The starting design is a 74-residue minibinder set against a cupin domain-containing protein from Bacteroidota, possibly a single domain of it.

Target sequence: MKALGIISLLLSLISLQSSGQTAKSFDPAALPKGNKAPESYFKGNVWVYPLAQDSLAYWSIAKVTFEAGAHSNWHTHSGKQVLVITEGTGYLKEHGKSLQILKKGDVVTIQPGVKHWHGATPESGFVQVVMNPEIKNGVVTWLERVSDEEYQSKE

Starting design: MKRKRYKLIIEADGEVLEFYFGDDGDSMSLDLKDLDDGEIEISMTQRDKNGKIKEDKTVKPKKPIRISVEEVEE

Folding the sequences together gives this model.
Amino acid sequence: MKALGIISLLLSLISLQSSGQTAKSFDPAALPKGNKAPESYFKGNVWVYPLAQDSLAYWSIAKVTFEAGAHSNWHTHSGKQVLVITEGTGYLKEHGKSLQILKKGDVVTIQPGVKHWHGATPESGFVQVVMNPEIKNGVVTWLERVSDEEYQSKE
Amino acid sequence: MKRKRYKLIIEADGEVLEFYFGDDGDSMSLDLKDLDDGEIEISMTQRDKNGKIKEDKTVKPKKPIRISVEEVEE
Repeated sequence: MKALGIISLLLSLISLQSSGQTAKSFDPAALPKGNKAPESYFKGNVWVYPLAQDSLAYWSIAKVTFEAGAHSNWHTHSGKQVLVITEGTGYLKEHGKSLQILKKGDVVTIQPGVKHWHGATPESGFVQVVMNPEIKNGVVTWLERVSDEEYQSKE
Repeated sequence: MKRKRYKLIIEADGEVLEFYFGDDGDSMSLDLKDLDDGEIEISMTQRDKNGKIKEDKTVKPKKPIRISVEEVEE
């Protein structure tokens, strides 16, 4: 093992500089929950931890944690939204489609303008990495609250 | 090398896919689609500041995937 390689690994492990590059990775499982999301747009406790945002490229990436039973209002996005499920079990409901159950490792891309909601099941928390690669025209348009009947219908 | 502040890393099927984005005037679009056969379609399009395609890539690795984001030294 080269001495330079060993030094780079050690520096990376202590979060200092490495040989030519120091990168700080964001492992979603190791990150805190972040800030509580506004109750006007969610039922239950939802937490958002920003991972990346680039105003010039109009990108954002965040870890979003839904506690059991928590879910969003109906909403749309002006660009695509990509979800990667990192923990737990949750729902995605797109208007006009059957409810989807999402589990760790699942991915979904929601197309621009598609009305949807997502959240945790009543029994399990739900953690997702949310990527919004095209936010030039705004990130989200919030719509009506999802009723308890809709949430519990699993339809 | 333009300023790329972030590296999106998708690990799947023994492969590591790296996508860079940041303050360089370029834009990047990403689409992940479950293909119902155990594969995920990953599509990436990078455009310059005028919207012209610089790179357009599609791969179909098998599940599962892992995703992470790293800050890149400026």

All structures and changes in binding described here are computed predictions, not laboratory measurements.

Binder strand 3 lays Met28, Leu30 and Leu32 across the target's Trp59, Met131, Val82 and Val107. Along the same strand, Asp31 forms a salt bridge with target Lys80, and Asp34 lies near target Asp106. On binder strand 6, Ile67 and Val69 cover target Val84, Met131, Phe26 and Ile61, while Glu70 rests against target Lys24. This is the first working design.

## Mutant 1: E70R + E71I

With E70R + E71I, the predicted association with the target deteriorates sharply. Binder Glu70 leaned on target Lys24, and Glu71 grazed target Thr22 and Ala23. The mutant cannot be placed reliably, so its contacts are unknown. Removing two acids near a lysine may be costly.

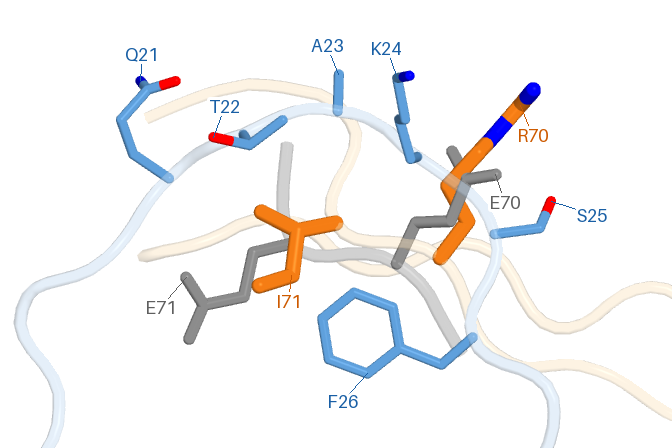
E70R + E71I beside target Thr22, Ala23 and Lys24, with old side chains in gray, new ones in orange and target residues in blue. Dashes in these pictures mark polar contacts in a single prediction; the text counts only contacts that most of the models share.

## Mutant 2: V69Q + E70Q

The V69Q + E70Q change is predicted to hurt badly, and no dependable binding arrangement emerges. Binder Val69 sat against target Phe26 and Ile61, a nonpolar patch that probably suits glutamine poorly, though E70Q may contribute. The starting design stays.

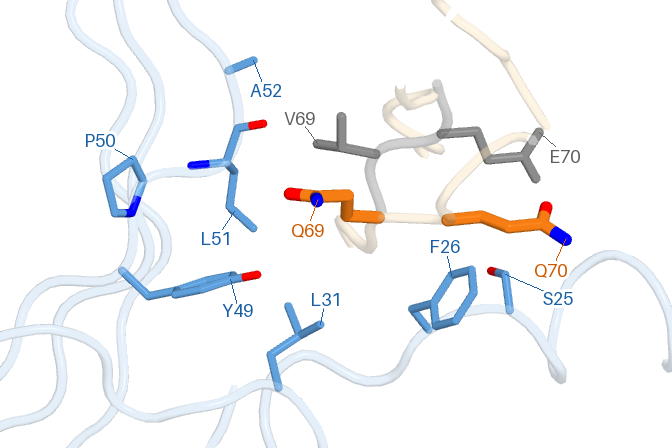
V69Q + E70Q near target Phe26, Leu51 and Ala52.

## Mutant 3: D24Y + D34N

Entry — D24Y + D34N, binder against the target: a predicted improvement on the working design. Binder Asp34 faced the like charge of target Asp106. Neutral Asn34 settles against target Asp106 and Val107 and hydrogen-bonds to the Val107 backbone. Binder loop position 24 has no lasting contact before or after, which points toward Asn34 without isolating it. Both mutations are carried forward.

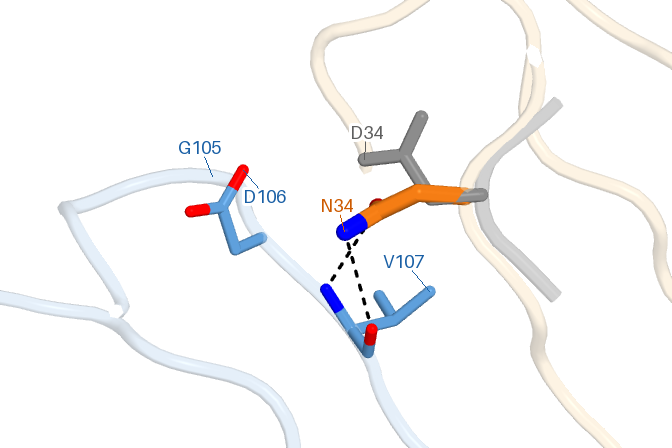
D34N beside target Asp106 and Val107, with the old binder superimposed on the new pose.

## Mutant 4: F21L + G22P

With F21L + G22P, the modelled association improves greatly. In this binder loop, Phe21 touched target Trp59 and Ile61, while Gly22 only brushed target Ala57. Now Leu21 and Pro22 both press on Trp59, and the Pro22 backbone hydrogen-bonds to it. Proline may stiffen the loop in a shape that fits the indole ring. Binder Met28 and Leu30 also gain contact with target Pro133. Both mutations are kept, and the credit belongs to the pair.

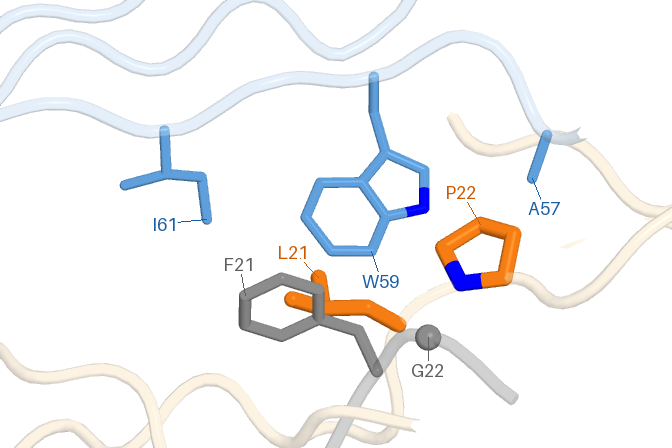
F21L + G22P around target Ala57, Trp59 and Ile61.

## Mutant 5: N34E + Q46R + K54L + V72I

The N34E + Q46R + K54L + V72I change is predicted to help. Binder Glu34 retains the hydrogen bond to the target Val107 backbone and lies against that residue, despite returning a negative charge near target Asp106. The other three positions have no persistent target contact, so the source of the gain is unclear. All four join the working design.

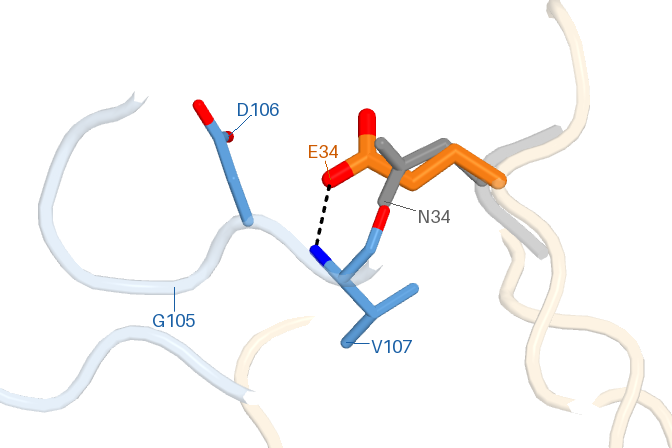
N34E next to target Gly105, Asp106 and Val107.

## Mutant 6: K33V + I67V

Entry — K33V + I67V: essentially no predicted change from the working design. Binder position 33 skims target Val107 either way, and Val67 meets target Val84 as Ile67 did. A slightly smaller branched side chain appears sufficient there. Neither mutation is kept.

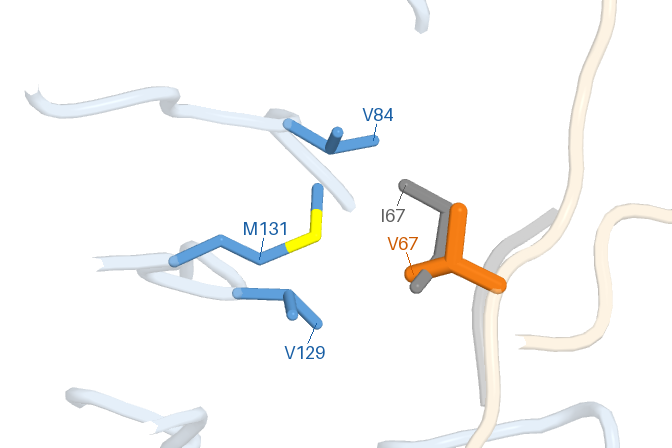
I67V among target Val84, Val129 and Met131.

## Mutant 7: E70F + E71G

With E70F + E71G, the computed association weakens. In the working design, Glu70 touches target Ala23, and Glu71 both pairs with the backbone of target Lys24 and rests against it. Phe70 spreads over target Ala23, Lys24 and Ser25, but Gly71 keeps only the backbone bond. Binder Arg3 also loses target Asp54 and Leu56. Flexible glycine may loosen the strand end, and the pair is dropped.

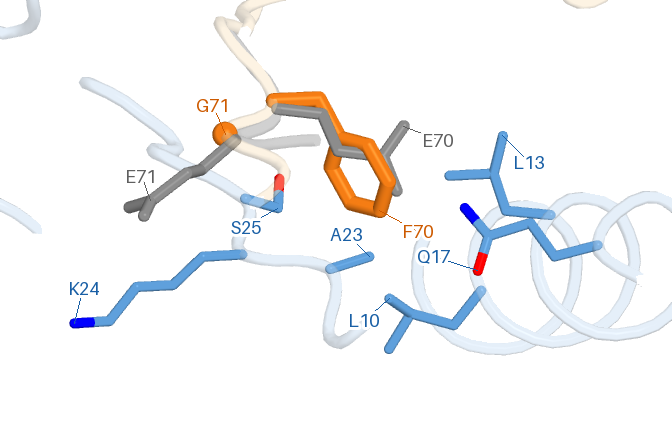
E70F + E71G by target Ala23, Lys24 and Ser25, with the old binder overlaid on the new pose.

## Mutant 8: D26E + E34K

The D26E + E34K change seems to do little to predicted binding. Binder Lys34 gains a salt bridge with target Asp106 but gives up the hydrogen bond and packing with target Val107, and these may cancel. Binder position 26 still only grazes target Ala57. The working design stands.

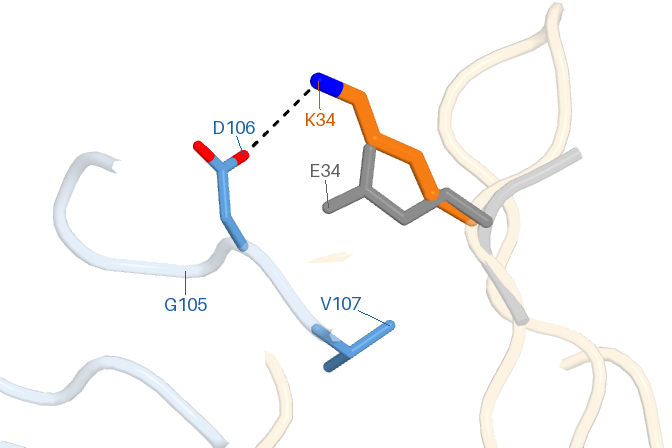
E34K beside target Asp106 and Val107.

## Mutant 9: L32V + E71S

Entry — L32V + E71S: a predicted regression, so neither is kept. Binder Val32 preserves the leucine's contacts with target Val82, Val107 and Thr109, whereas Ser71 lets go of target Lys24. Binder Val69 also loses its backbone bond to target Phe26, and binder Arg66 its salt bridge to target Asp27. This suggests that strand 6 slips, although the smaller Val32 could contribute.

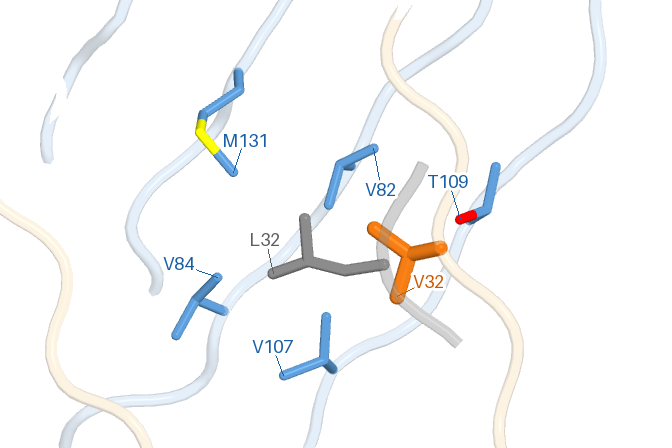
L32V among target Val82, Val107 and Thr109.

## Mutant 10: D26N + E71D

With D26N + E71D, the predicted association deteriorates severely, leaving no trustworthy pose. Binder Asp26 hardly met target Ala57, while Glu71 was paired with target Lys24. Aspartate keeps the charge on a shorter side chain, so if position 71 is responsible, charge alone is not enough. Both mutations are discarded.

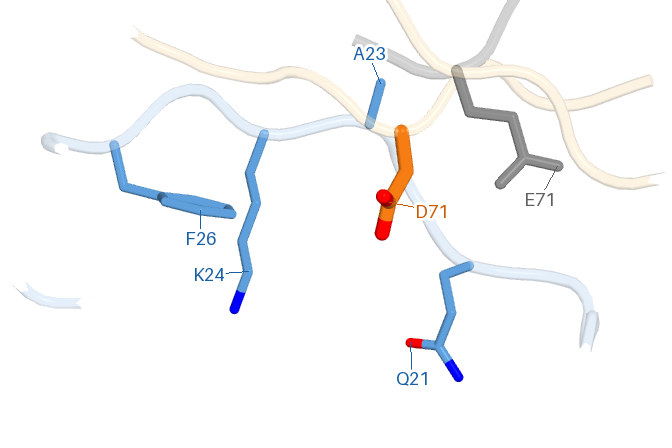
E71D near target Ala23, Lys24 and Phe26.

## Mutant 11: R3Y + L8M + D26S + R66Q

The R3Y + L8M + D26S + R66Q change is expected to hurt greatly, and the mutant's placement is uncertain. Binder Arg3 and Arg66 formed salt bridges with target Asp54 and Asp27, which neutral replacements cannot make. That is a plausible cost, but binder Leu8, against target Met131, and the peripheral Asp26 change too. None is kept.

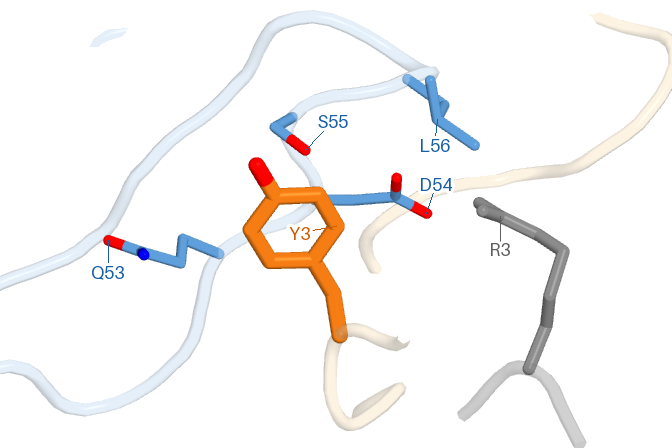
R3Y near target Asp54 and Leu56, with the mutant superimposed on the earlier design's pose.

## Mutant 12: Y24D + E55K

Entry — Y24D + E55K: a large predicted regression, with no reliable pose. Binder Tyr24 rests on target Leu56 in the working design, while binder Glu55 has no regular partner. Aspartate would replace a nonpolar contact with a charge. Yet the starting design accommodated Asp24, so the altered loop or Lys55 may matter. The working design is unchanged.

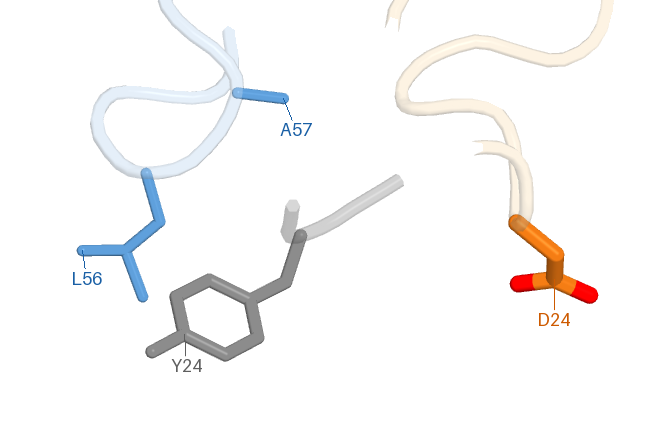
Y24D by target Leu56 and Ala57, with the mutant overlaid on the earlier design's pose.

## Mutant 13: E34R + E70K

With E34R + E70K, the modelled association seems to hold. Binder Arg34 trades target Val107 for a salt bridge to target Asp106 and a hydrogen bond to target Gln100. Binder Lys70 leaves target Ala23 and only skims Lys24 and Ser25. Neither position appears to require an acid, but the pair brings no gain and is not adopted.

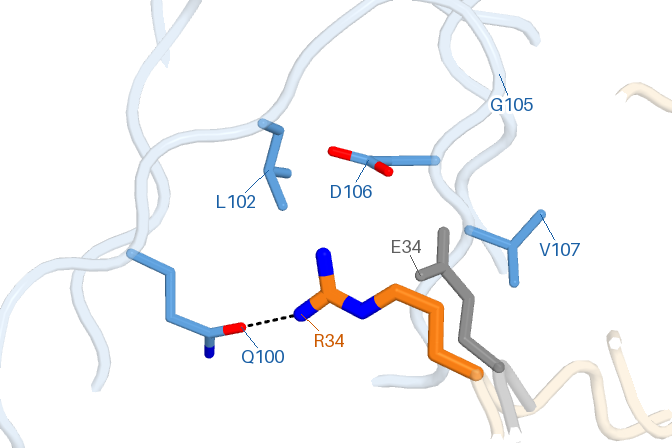
E34R near target Gln100, Asp106 and Val107.

## Mutant 14: D23R + G25W + K63S + I65F

The D23R + G25W + K63S + I65F change is predicted to hurt substantially. Binder Arg23 removes a like-charge pairing with target Asp54, Trp25 takes over target Leu56 from binder Tyr24, and Phe65 meets target Val84 and Val107 more fully. Binder Ser63, however, exchanges a salt bridge with target Asp106 for a hydrogen bond to the target Gly105 backbone. The lost bridge or strain from bulky loop residues may outweigh the new contacts. All four are dropped.

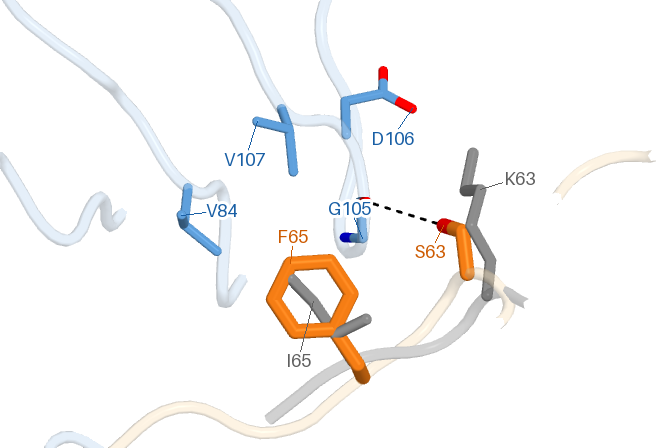
K63S + I65F beside target Val84, Gly105, Asp106 and Val107.

## Mutant 15: E34V + S68Y

Entry — E34V + S68Y: a steep predicted regression from the working design, which stays. Binder Val34 has no polar side-chain group, loses the hydrogen bond to target Val107 and scarcely reaches it. Binder Tyr68 leans on target Asp27, which serine only brushed. Either the lost bond or the added bulk could be responsible.

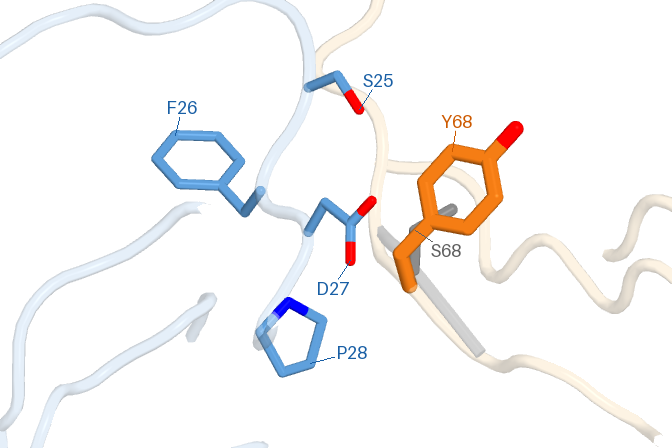
S68Y alongside target Ser25, Phe26, Asp27 and Pro28.

## Mutant 16: L8I + L21D

With L8I + L21D, the computed association falls sharply and the binder shifts. Its position 8 moves from target Met131 to Leu51 and Ile61, and its Asp21 abandons target Trp59 to hydrogen-bond with the target Gln53 backbone. A carboxylate is probably a poor substitute for leucine against the ring, though the different branching of Ile8 may also count. Neither is kept.

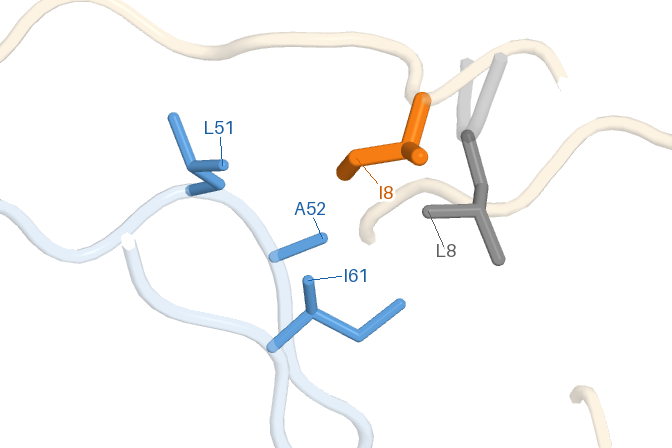
L8I near target Leu51, Ala52 and Ile61, with the old binder superimposed on the new pose.

## Mutant 17: S29P + E34D

The S29P + E34D change is predicted to hurt heavily. Binder Asp34 loses the hydrogen bond to target Val107, and Pro29 loses serine's faint contact with target Lys80 and Glu134. The pose moves, taking binder Pro22 off target Trp59. Proline lacks a backbone NH and may distort strand 3, while aspartate may serve less well than glutamate at its end. The pair is set aside.

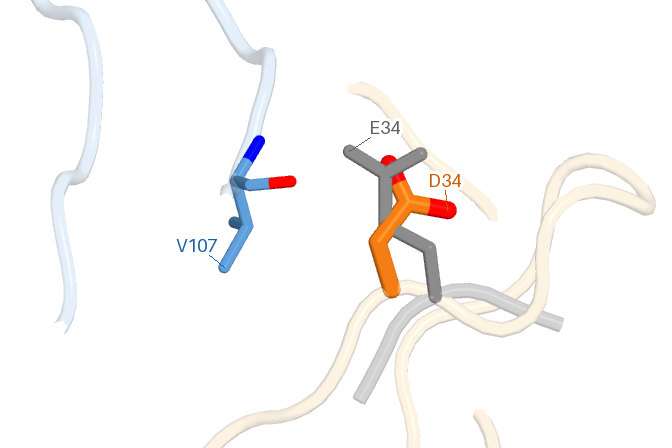
E34D beside target Val107, with the old binder overlaid on the new pose.

## Mutant 18: R3H + Y24V

Entry — R3H + Y24V: a predicted regression, not carried forward. Binder His3 makes a hydrogen bond to target Asp54 in place of the salt bridge and no longer reaches target Leu56, which binder Val24 still touches. The weaker charge pairing may matter. Binder strand 6 also loses bonds to target Lys24, Phe26 and Asp27, which the local contacts do not explain.

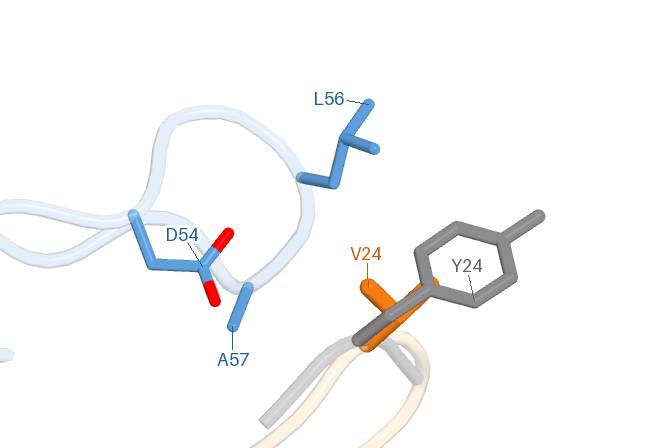
Y24V near target Asp54, Leu56 and Ala57.

## Mutant 19: D23E + E71W

With D23E + E71W, the predicted association deteriorates. Binder Glu23 only grazes target Asp54 and Ala57, easing a like-charge encounter. Binder Trp71 lies on target Ala23 but forfeits the backbone bond and packing with target Lys24, a plausible cause of the decline. Binder Arg3 also slips off target Leu56. Neither mutation is kept.

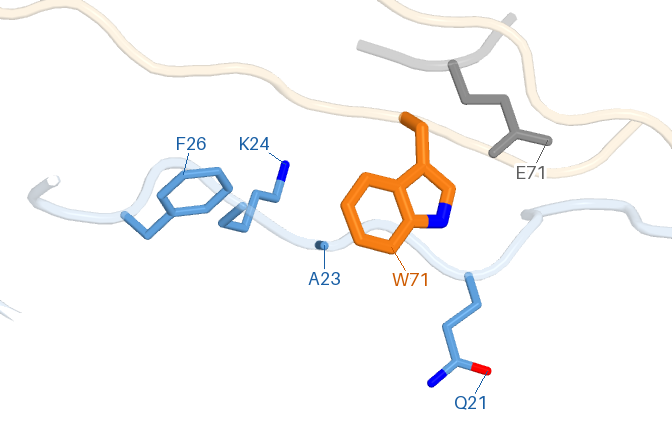
E71W beside target Ala23, Lys24 and Phe26.

## The resulting design

Mutant 5 is the best overall, carrying F21L + G22P + D24Y + D34E + Q46R + K54L + V72I relative to the start. Its predicted binding is far better than the starting design's, and its interface is modelled with confidence.

Final sequence: MKRKRYKLIIEADGEVLEFYLPDYGDSMSLDLKELDDGEIEISMTRRDKNGKILEDKTVKPKKPIRISVEEIEE

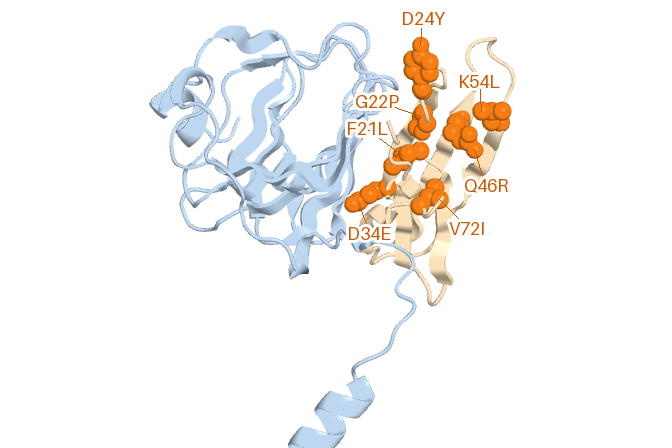
The whole final complex, with the target in pale blue, the binder in pale orange and side chains that differ from the start as orange spheres.

## What this target wants

The predictions favor a nonpolar centre, with binder Leu8, Met28, Leu30 and Leu32 covering target Trp59, Met131, Pro133, Val82 and Val107. Binder Val69 meets target Phe26, Leu51 and Ile61, and either isoleucine or valine serves at binder position 67 against target Val84. The largest predicted gain comes with binder Leu21 and Pro22 together against target Trp59.

At the rim, the predictions favor positive binder residues opposite the target's aspartates: Arg3 with Asp54, Lys63 with Asp106 and Arg66 with Asp27. They also favor binder Tyr24 on target Leu56 and a long polar side chain of either charge at binder position 34. Binder strand 6 does best with its backbone paired to target Lys24 and Phe26 and with Glu71 retained, since every mutant replacing that glutamate fares worse.

Predicted binding drops in mutants with polar residues at binder positions 21 or 69, proline within strand 3, valine or aspartate at 34, or missing rim salt bridges. Added aromatic bulk often makes new contacts without a predicted gain. Every mutant combines several mutations, so these preferences for individual positions remain inferences.